The starting design is a nanobody (VHH) that finds no well-defined position on its target, the RtrR protein from Pseudomonadota. All structures and binding effects described here come from computation, and none has been measured in a laboratory.

Target, possibly one domain of the protein: MLELSIEIGQLIRKKRKEKKITQEALALQCGIDRSYIGRIERGEVNLTVEKLYEIATALEVDMKEIIAIIFSVFFQYHILQIQSDHQFS

Starting binder: EVQLVESGGGLVQPGGSLTLSCAASGFTFSRSLFAWYRQAPGKKRELVAGISDRGDTYYMDSVKGRFTISRDNAKNSVYLQMNSLRAEDTAVYYCARLSFSSGSGGFEVHWGQGTLVTVSS

Predicted starting complex, target first:
Amino acid sequence: MLELSIEIGQLIRKKRKEKKITQEALALQCGIDRSYIGRIERGEVNLTVEKLYEIATALEVDMKEIIAIIFSVFFQYHILQIQSDHQFS
Amino acid sequence: EVQLVESGGGLVQPGGSLTLSCAASGFTFSRSLFAWYRQAPGKKRELVAGISDRGDTYYMDSVKGRFTISRDNAKNSVYLQMNSLRAEDTAVYYCARLSFSSGSGGFEVHWGQGTLVTVSS
């Protein structure tokens, strides 16, 4: 399970709760079942970019937030990899 | 085979402008996300700007209003317009591609070779 899936799921849950809509309502809006939304929010599903955009659109999430999370998680992975190769290997 | 080739780096005076280009090949350009990262000597590589497959943009705070990321799907190219350059913008700038597989749940990241931008009087 990618760390990115956890960060995205946390953002989705946060934004859904801010809009005060249920998982059932979000699922209906996105054409998926409620249990799948629950798994997404817990980071148990690796979303495609297309599905992520559908969910983000339904929640009216600023895509800048999504992009920032995607690149910051990737950036942290690459920085840690570079440091690990350099320091105590 | 995926290739990302940066160009447009060089020496420029403070307050000047440069346009970086990233020519991409070997994948479906229109379905990819792109970013520019930079790494100054002795510093960690940092995200500068990002652009989604839909054209939504993101900028680090220190470059907002000065830098503009764009893409041209017809030319398979990503650009970074850099204006009002400062000494602290001196770095090697890297083009990066992010894509996600619909079937495996993994993601792929590809880096260009980098292009040096030096801002000095």

Residues are numbered sequentially along each chain, without an antibody numbering scheme. Each mutant is made from, and compared with, the parent: the best design so far.

## Positions 57 and 109

What does T57->D/V109->Y do for the binder? Predicted affinity stays about the same, and the parent is kept. An acid in CDR2 and an aromatic ring in CDR3 still leave no reliable pose to interpret.

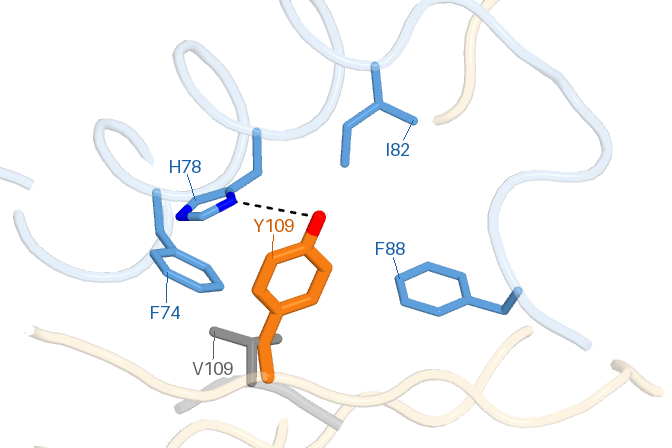
V109->Y near target F74 and H78, with the old side chain gray, the new one orange and target residues blue. In every panel, a dashed line is a polar contact in that particular model; the text goes by what most predictions agree on, which may be fewer bonds.

## Positions 33 and 54

How does L33->I/R54->G fare? Computed binding goes down. The mutant reshapes a CDR1 side chain and removes a CDR2 charge, but neither it nor the parent docks clearly enough to show why that matters.

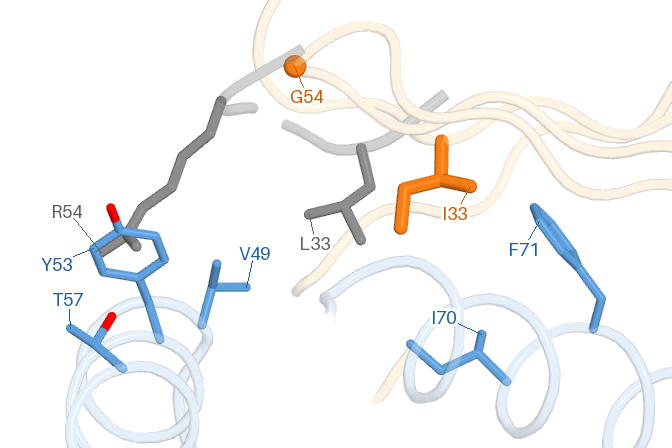
L33->I/R54->G near target V49, Y53, I70 and F71.

## Positions 50, 52, 98 and 107

What follows from G50->M/S52->L/L98->D/F107->Y? The calculation disfavors it. CDR2 becomes more hydrophobic and CDR3 more polar, and with placement still uncertain, contacts offer no explanation.

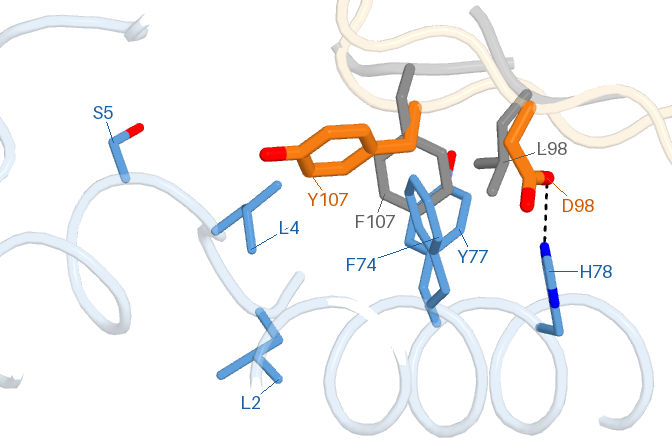
F107->Y/L98->D near target L4, F74 and Y77, with the old binder laid onto the new pose.

## Position 58

Does Y58->R change anything? This mutant is predicted to bind more weakly. A flexible, positive side chain replaces a CDR2 ring, with no dependable contacts before or after. The starting design remains the parent.

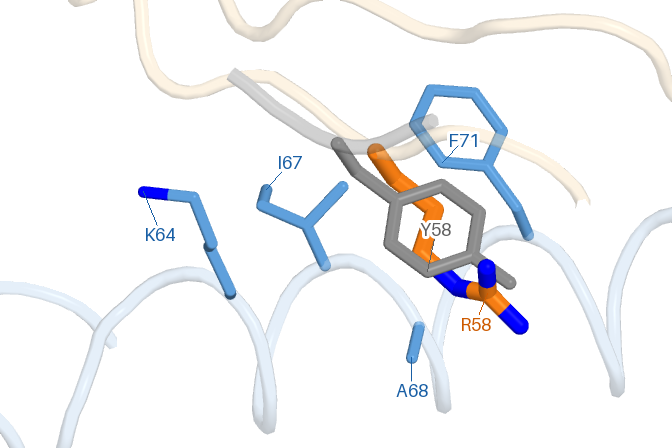
Y58->R near target K64, I67, A68 and F71.

## Positions 33 and 105

What happens with L33->F/G105->S? Predicted affinity increases, and this becomes the parent. A defined pose appears, with binder F33 in CDR1 resting against target V49, I67, I70 and F71. Binder S105 in CDR3 only grazes target N46. A broad ring plausibly suits that hydrophobic helical patch, although the two substitutions are not tested separately.

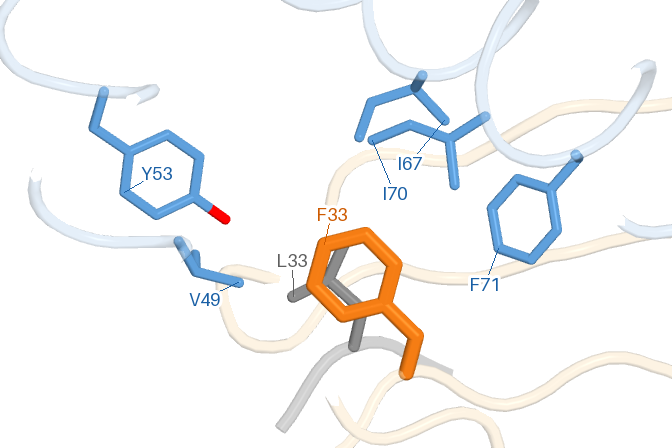
L33->F near target V49, I67, I70 and F71.

## Positions 54 and 107

Does R54->K/F107->N make a difference? It is predicted to be roughly harmless, and the parent stays. Binder K54 lies against target Y53 as arginine did. In CDR3, binder F107 met target L4, F74 and Y77, whereas N107 keeps only F74. Binder G103 also loses its backbone hydrogen bond to target N46. The contacts do not explain why these losses cost so little.

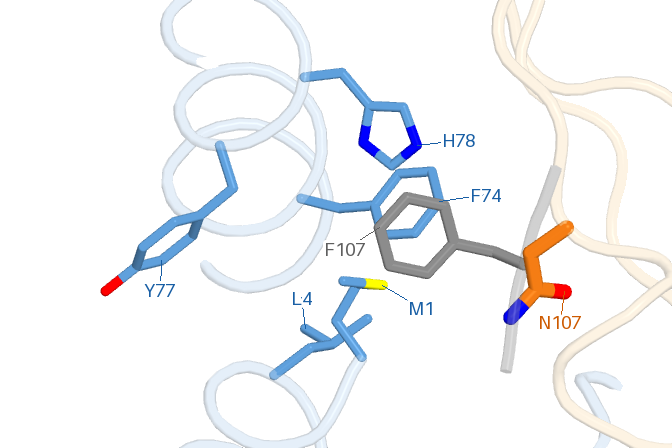
F107->N near target L4, F74 and Y77.

## Positions 53 and 54

How does the binder respond to D53->I/R54->S? Computed binding goes down sharply. In the parent, both CDR2 residues lean on target Y53, and binder D53 hydrogen-bonds to it. The mutant has no settled pose. Isoleucine's side chain cannot make that bond, which may contribute, but the arginine is lost at the same time.

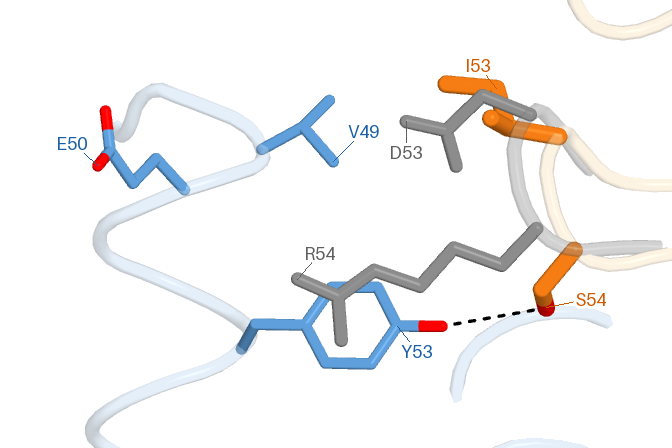
D53->I/R54->S near target V49, E50 and Y53.

## Positions 54, 98, 100 and 104

What comes of R54->I/L98->I/F100->L/S104->P? Predicted affinity decreases, and the pose becomes uncertain. Previously, binder R54 met target Y53, while in CDR3 binder L98 met target F74, binder F100 met target L4, V49 and I70, and binder S104 made a backbone hydrogen bond to target N46. No single substitution can be blamed.

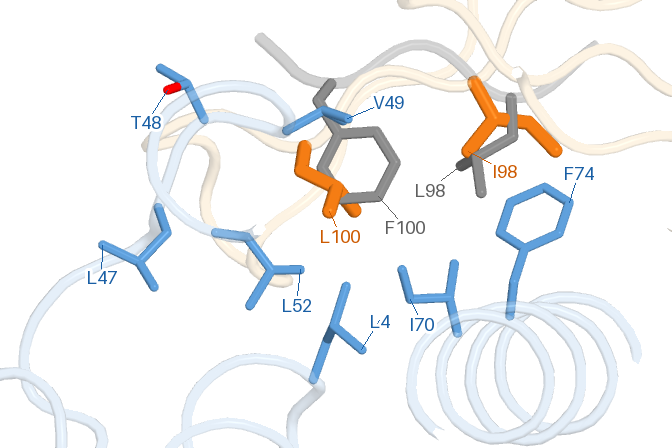
F100->L/L98->I near target L4, V49, I70 and F74.

## Position 54

What does R54->W do alone? It is predicted to be harmful. Arginine lay against target Y53, but with tryptophan the binder cannot be placed reliably. Since lysine was tolerated, the site may prefer a flexible, positive side chain to a rigid ring.

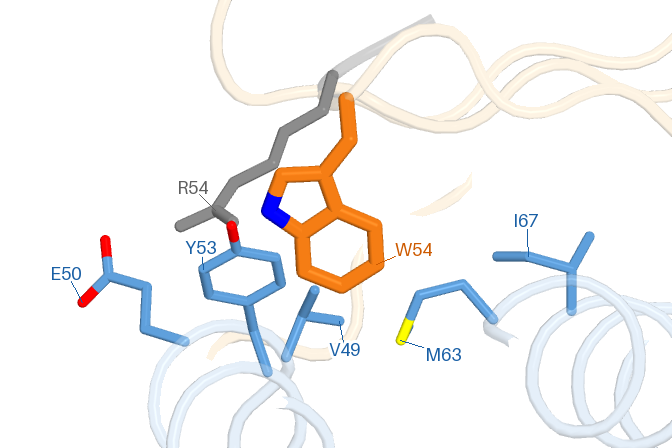
R54->W near target E50, Y53, M63 and I67.

## Positions 34, 52, 54 and 109

Where does F34->H/S52->Y/R54->Y/V109->L lead? It is disfavored by the calculation, so the parent stands. There, binder F34 in CDR1 brushes target F71, binder S52 and R54 meet target I67 and Y53 respectively, and binder V109 meets target F74 and H78. The mutant lacks a clear pose. Its tyrosines might crowd CDR2, but their effect is not isolated.

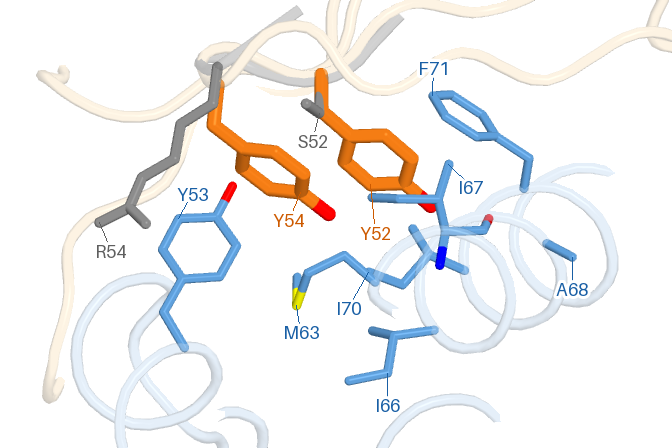
S52->Y/R54->Y near target Y53 and I67, with the mutant laid onto the parent's pose.

## Positions 58, 98, 101 and 109

What is the effect of Y58->R/L98->I/S101->G/V109->L? Computed binding goes up, and all four are carried forward. The pose shifts. Binder Y58 touched target A68, whereas R58 lies along target F71, S72 and F75. Binder S101 in CDR3 had no steady partner, but G101 forms a backbone-to-backbone hydrogen bond with target L47. Binder I98 and L109 retain target F74, though the latter gives up target H78.

Elsewhere, binder R54 reaches target M63 and binder S105 hydrogen-bonds to target Y77. Binder A35 and L47 leave target F71, and binder Y37 leaves target F75. Y58->R alone was disfavored earlier, so its effect may depend on its surroundings.

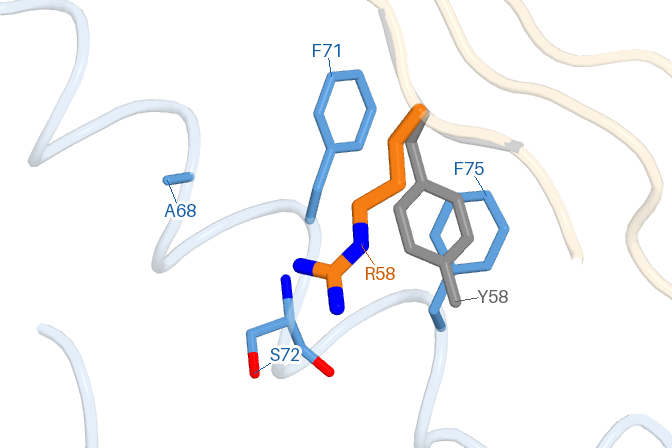
Y58->R near target A68, F71, S72 and F75, with the old binder laid onto the new pose.

## Position 101

What if G101->S restores the serine? The mutant is predicted to bind more weakly. The backbone bond to target L47 gives way to glancing contact with target N46, L47 and T48. Binder S104 gains a backbone hydrogen bond to target N46, but binder S105 loses its bond to target Y77. This isolates a contribution from glycine, whose flexibility probably lets the two backbones pair.

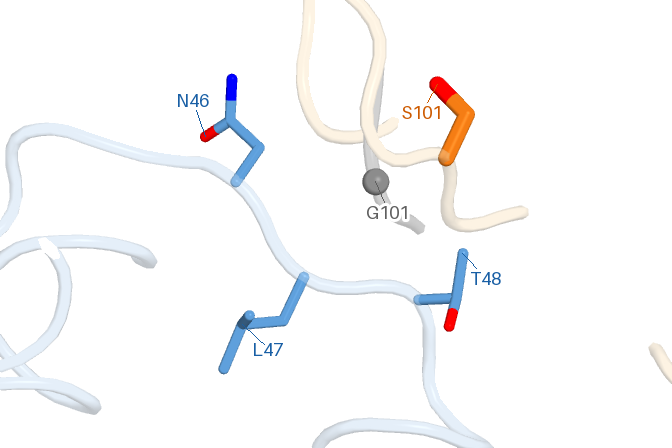
G101->S near target N46, L47 and T48.

## Positions 58, 98, 101 and 109 again

How does R58->Y/I98->G/G101->S/L109->V compare? Predicted affinity decreases, and the pose moves. Binder Y58 meets target A68 and F71, giving up S72 and F75. Binder G98 and V109 both leave target F74, the first grazing target F75 and the second meeting F75 and H78. Binder S101 loses the backbone bond.

Framework contacts rearrange, and binder R31 and R54 lose target E50 and M63 respectively. Uncovering target F74 may matter, but G101->S is already disfavored alone.

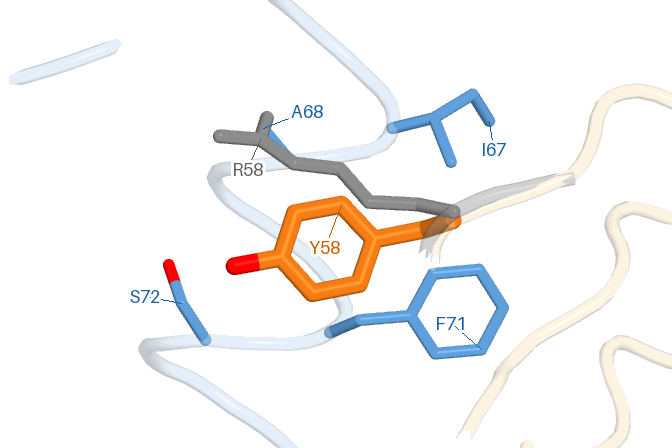
R58->Y near target A68, F71 and S72, with the old binder laid onto the new pose.

## Position 107

Does F107->L matter? Computed binding goes down steeply. Binder F107 sat against target F74 and Y77, and the leucine mutant has no trustworthy pose. Packing between aromatic rings may be important in this parent, though the earlier tolerance of asparagine alongside R54->K argues against a universal need for the ring.

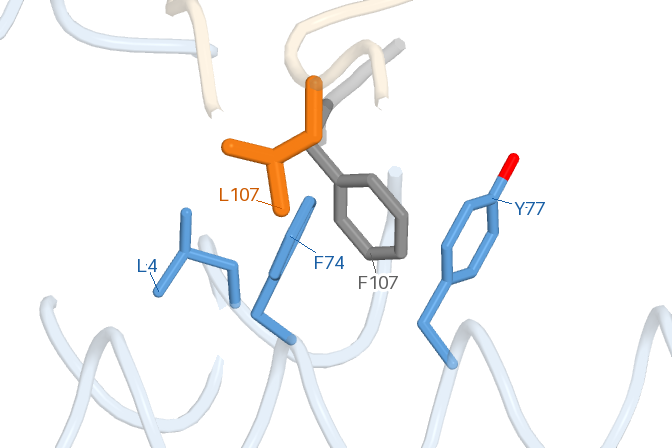
F107->L near target L4, F74 and Y77.

## Positions 50, 54, 59 and 107

What about G50->Y/R54->N/Y59->M/F107->L? The calculation strongly disfavors it, and no clear pose remains. Binder G50 skimmed target F71 and F75, binder Y59 in CDR2 skimmed target F75, and binder R54 met target Y53 and M63. Removing the ring of binder F107 could account for the decline by itself, so the other substitutions are hard to judge.

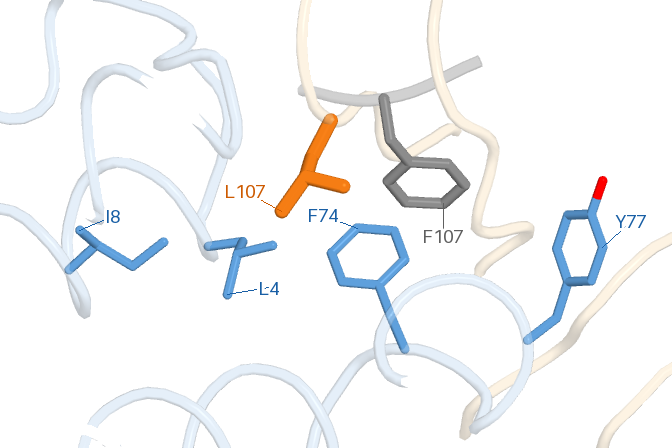
F107->L near target L4, I8, F74 and Y77.

## Positions 50 and 105

How does G50->R/S105->R turn out? It is predicted to be very harmful, and docking becomes uncertain. Arginine may not fit where binder G50 lay close to target F71 and F75, and binder S105 no longer offers its hydrogen bond to target Y77. Either could contribute, and the parent is retained.

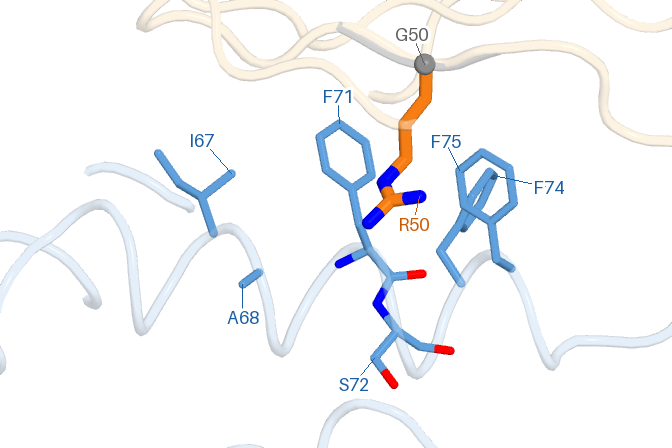
G50->R near target F71 and F75, with the mutant laid onto the parent's pose.

## Position 104

What does S104->P do in CDR3? It is predicted to be helpful and joins the parent. Serine brushed target E3 and proline brushes target L2, while binder framework residue M60 gains contact with target I79. Such light local contact explains little, though proline may steady the loop in a useful shape.

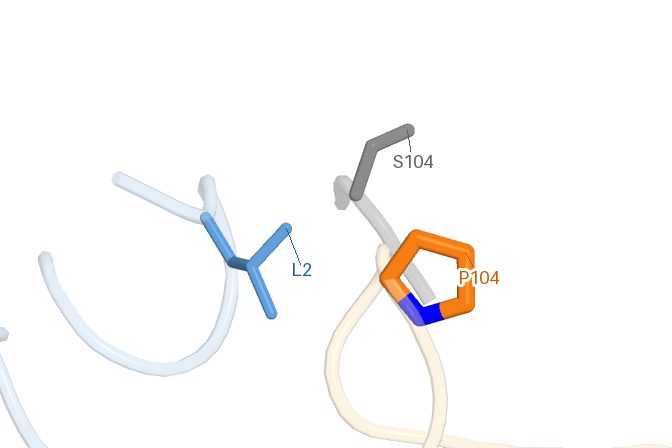
S104->P near target L2.

## Position 100

How does F100->L fare? The mutant is predicted to bind more tightly and is kept. Binder L100 retains target V49 and I70 but releases L4. Binder F107 gains target L4, I70 and V73 while leaving Y77, and binder F33 loses target V49. The smaller leucine may let binder F107 settle into the hydrophobic surface. Both this substitution and S104->P belonged to an earlier disfavored mutant, so a group's outcome need not apply to each member.

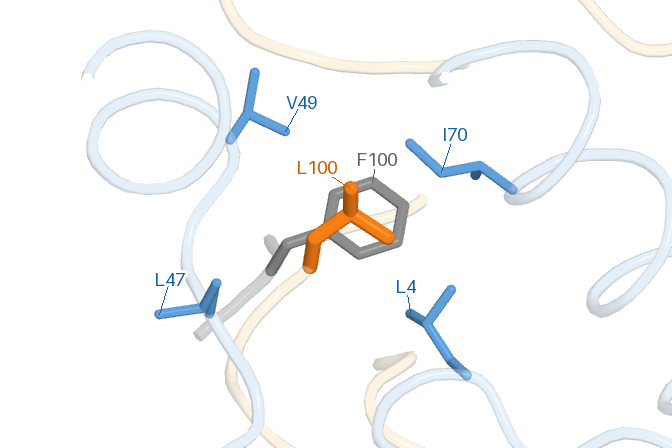
F100->L near target L4, L47, V49 and I70.

## The resulting design

The best design carries L33->F/Y58->R/L98->I/F100->L/S101->G/S104->P/G105->S/V109->L. The calculation favors it far above the start, with moderate confidence in its interface.

Final binder: EVQLVESGGGLVQPGGSLTLSCAASGFTFSRSFFAWYRQAPGKKRELVAGISDRGDTRYMDSVKGRFTISRDNAKNSVYLQMNSLRAEDTAVYYCARISLGSGPSGFELHWGQGTLVTVSS

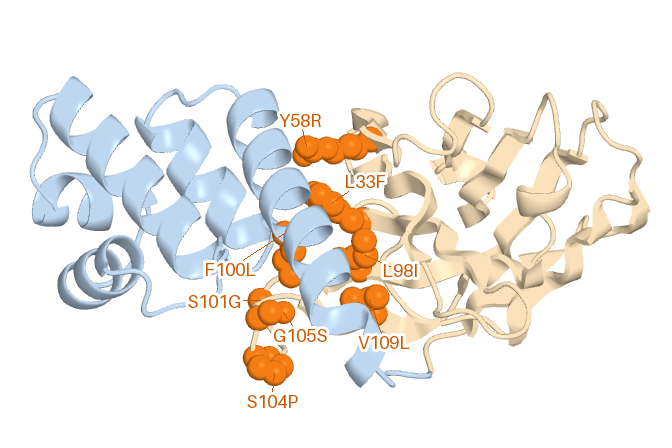
The whole final complex, with the target pale blue, the binder pale orange and side chains that differ from the start as orange spheres.

The predictions favor a binder that covers RtrR's hydrophobic helical surface with both rings and aliphatic side chains. Binder F33 sits on target I70 and F71, and binder F107 on target L4, I70, V73 and F74. Leucine is preferred to phenylalanine at binder position 100, while binder I98 and L109 cover target F74. Binder framework residues L47 and M60 extend the packing to target F75.

Polar contacts accompany this core in the favored design. Binder D53 hydrogen-bonds to target Y53, binder R58 to target S72, and binder Y37 to target H78, while binder D56 forms a salt bridge with target K64. The predictions also favor a long, positive side chain at binder position 54, glycine at 101 for backbone pairing with target L47, and proline at 104.

They argue against tryptophan at binder position 54, serine at 101 and leucine at 107. More tentatively, because these appear only in combinations, they discourage bulky residues at binder positions 50 and 52, isoleucine at 53 and arginine at 105.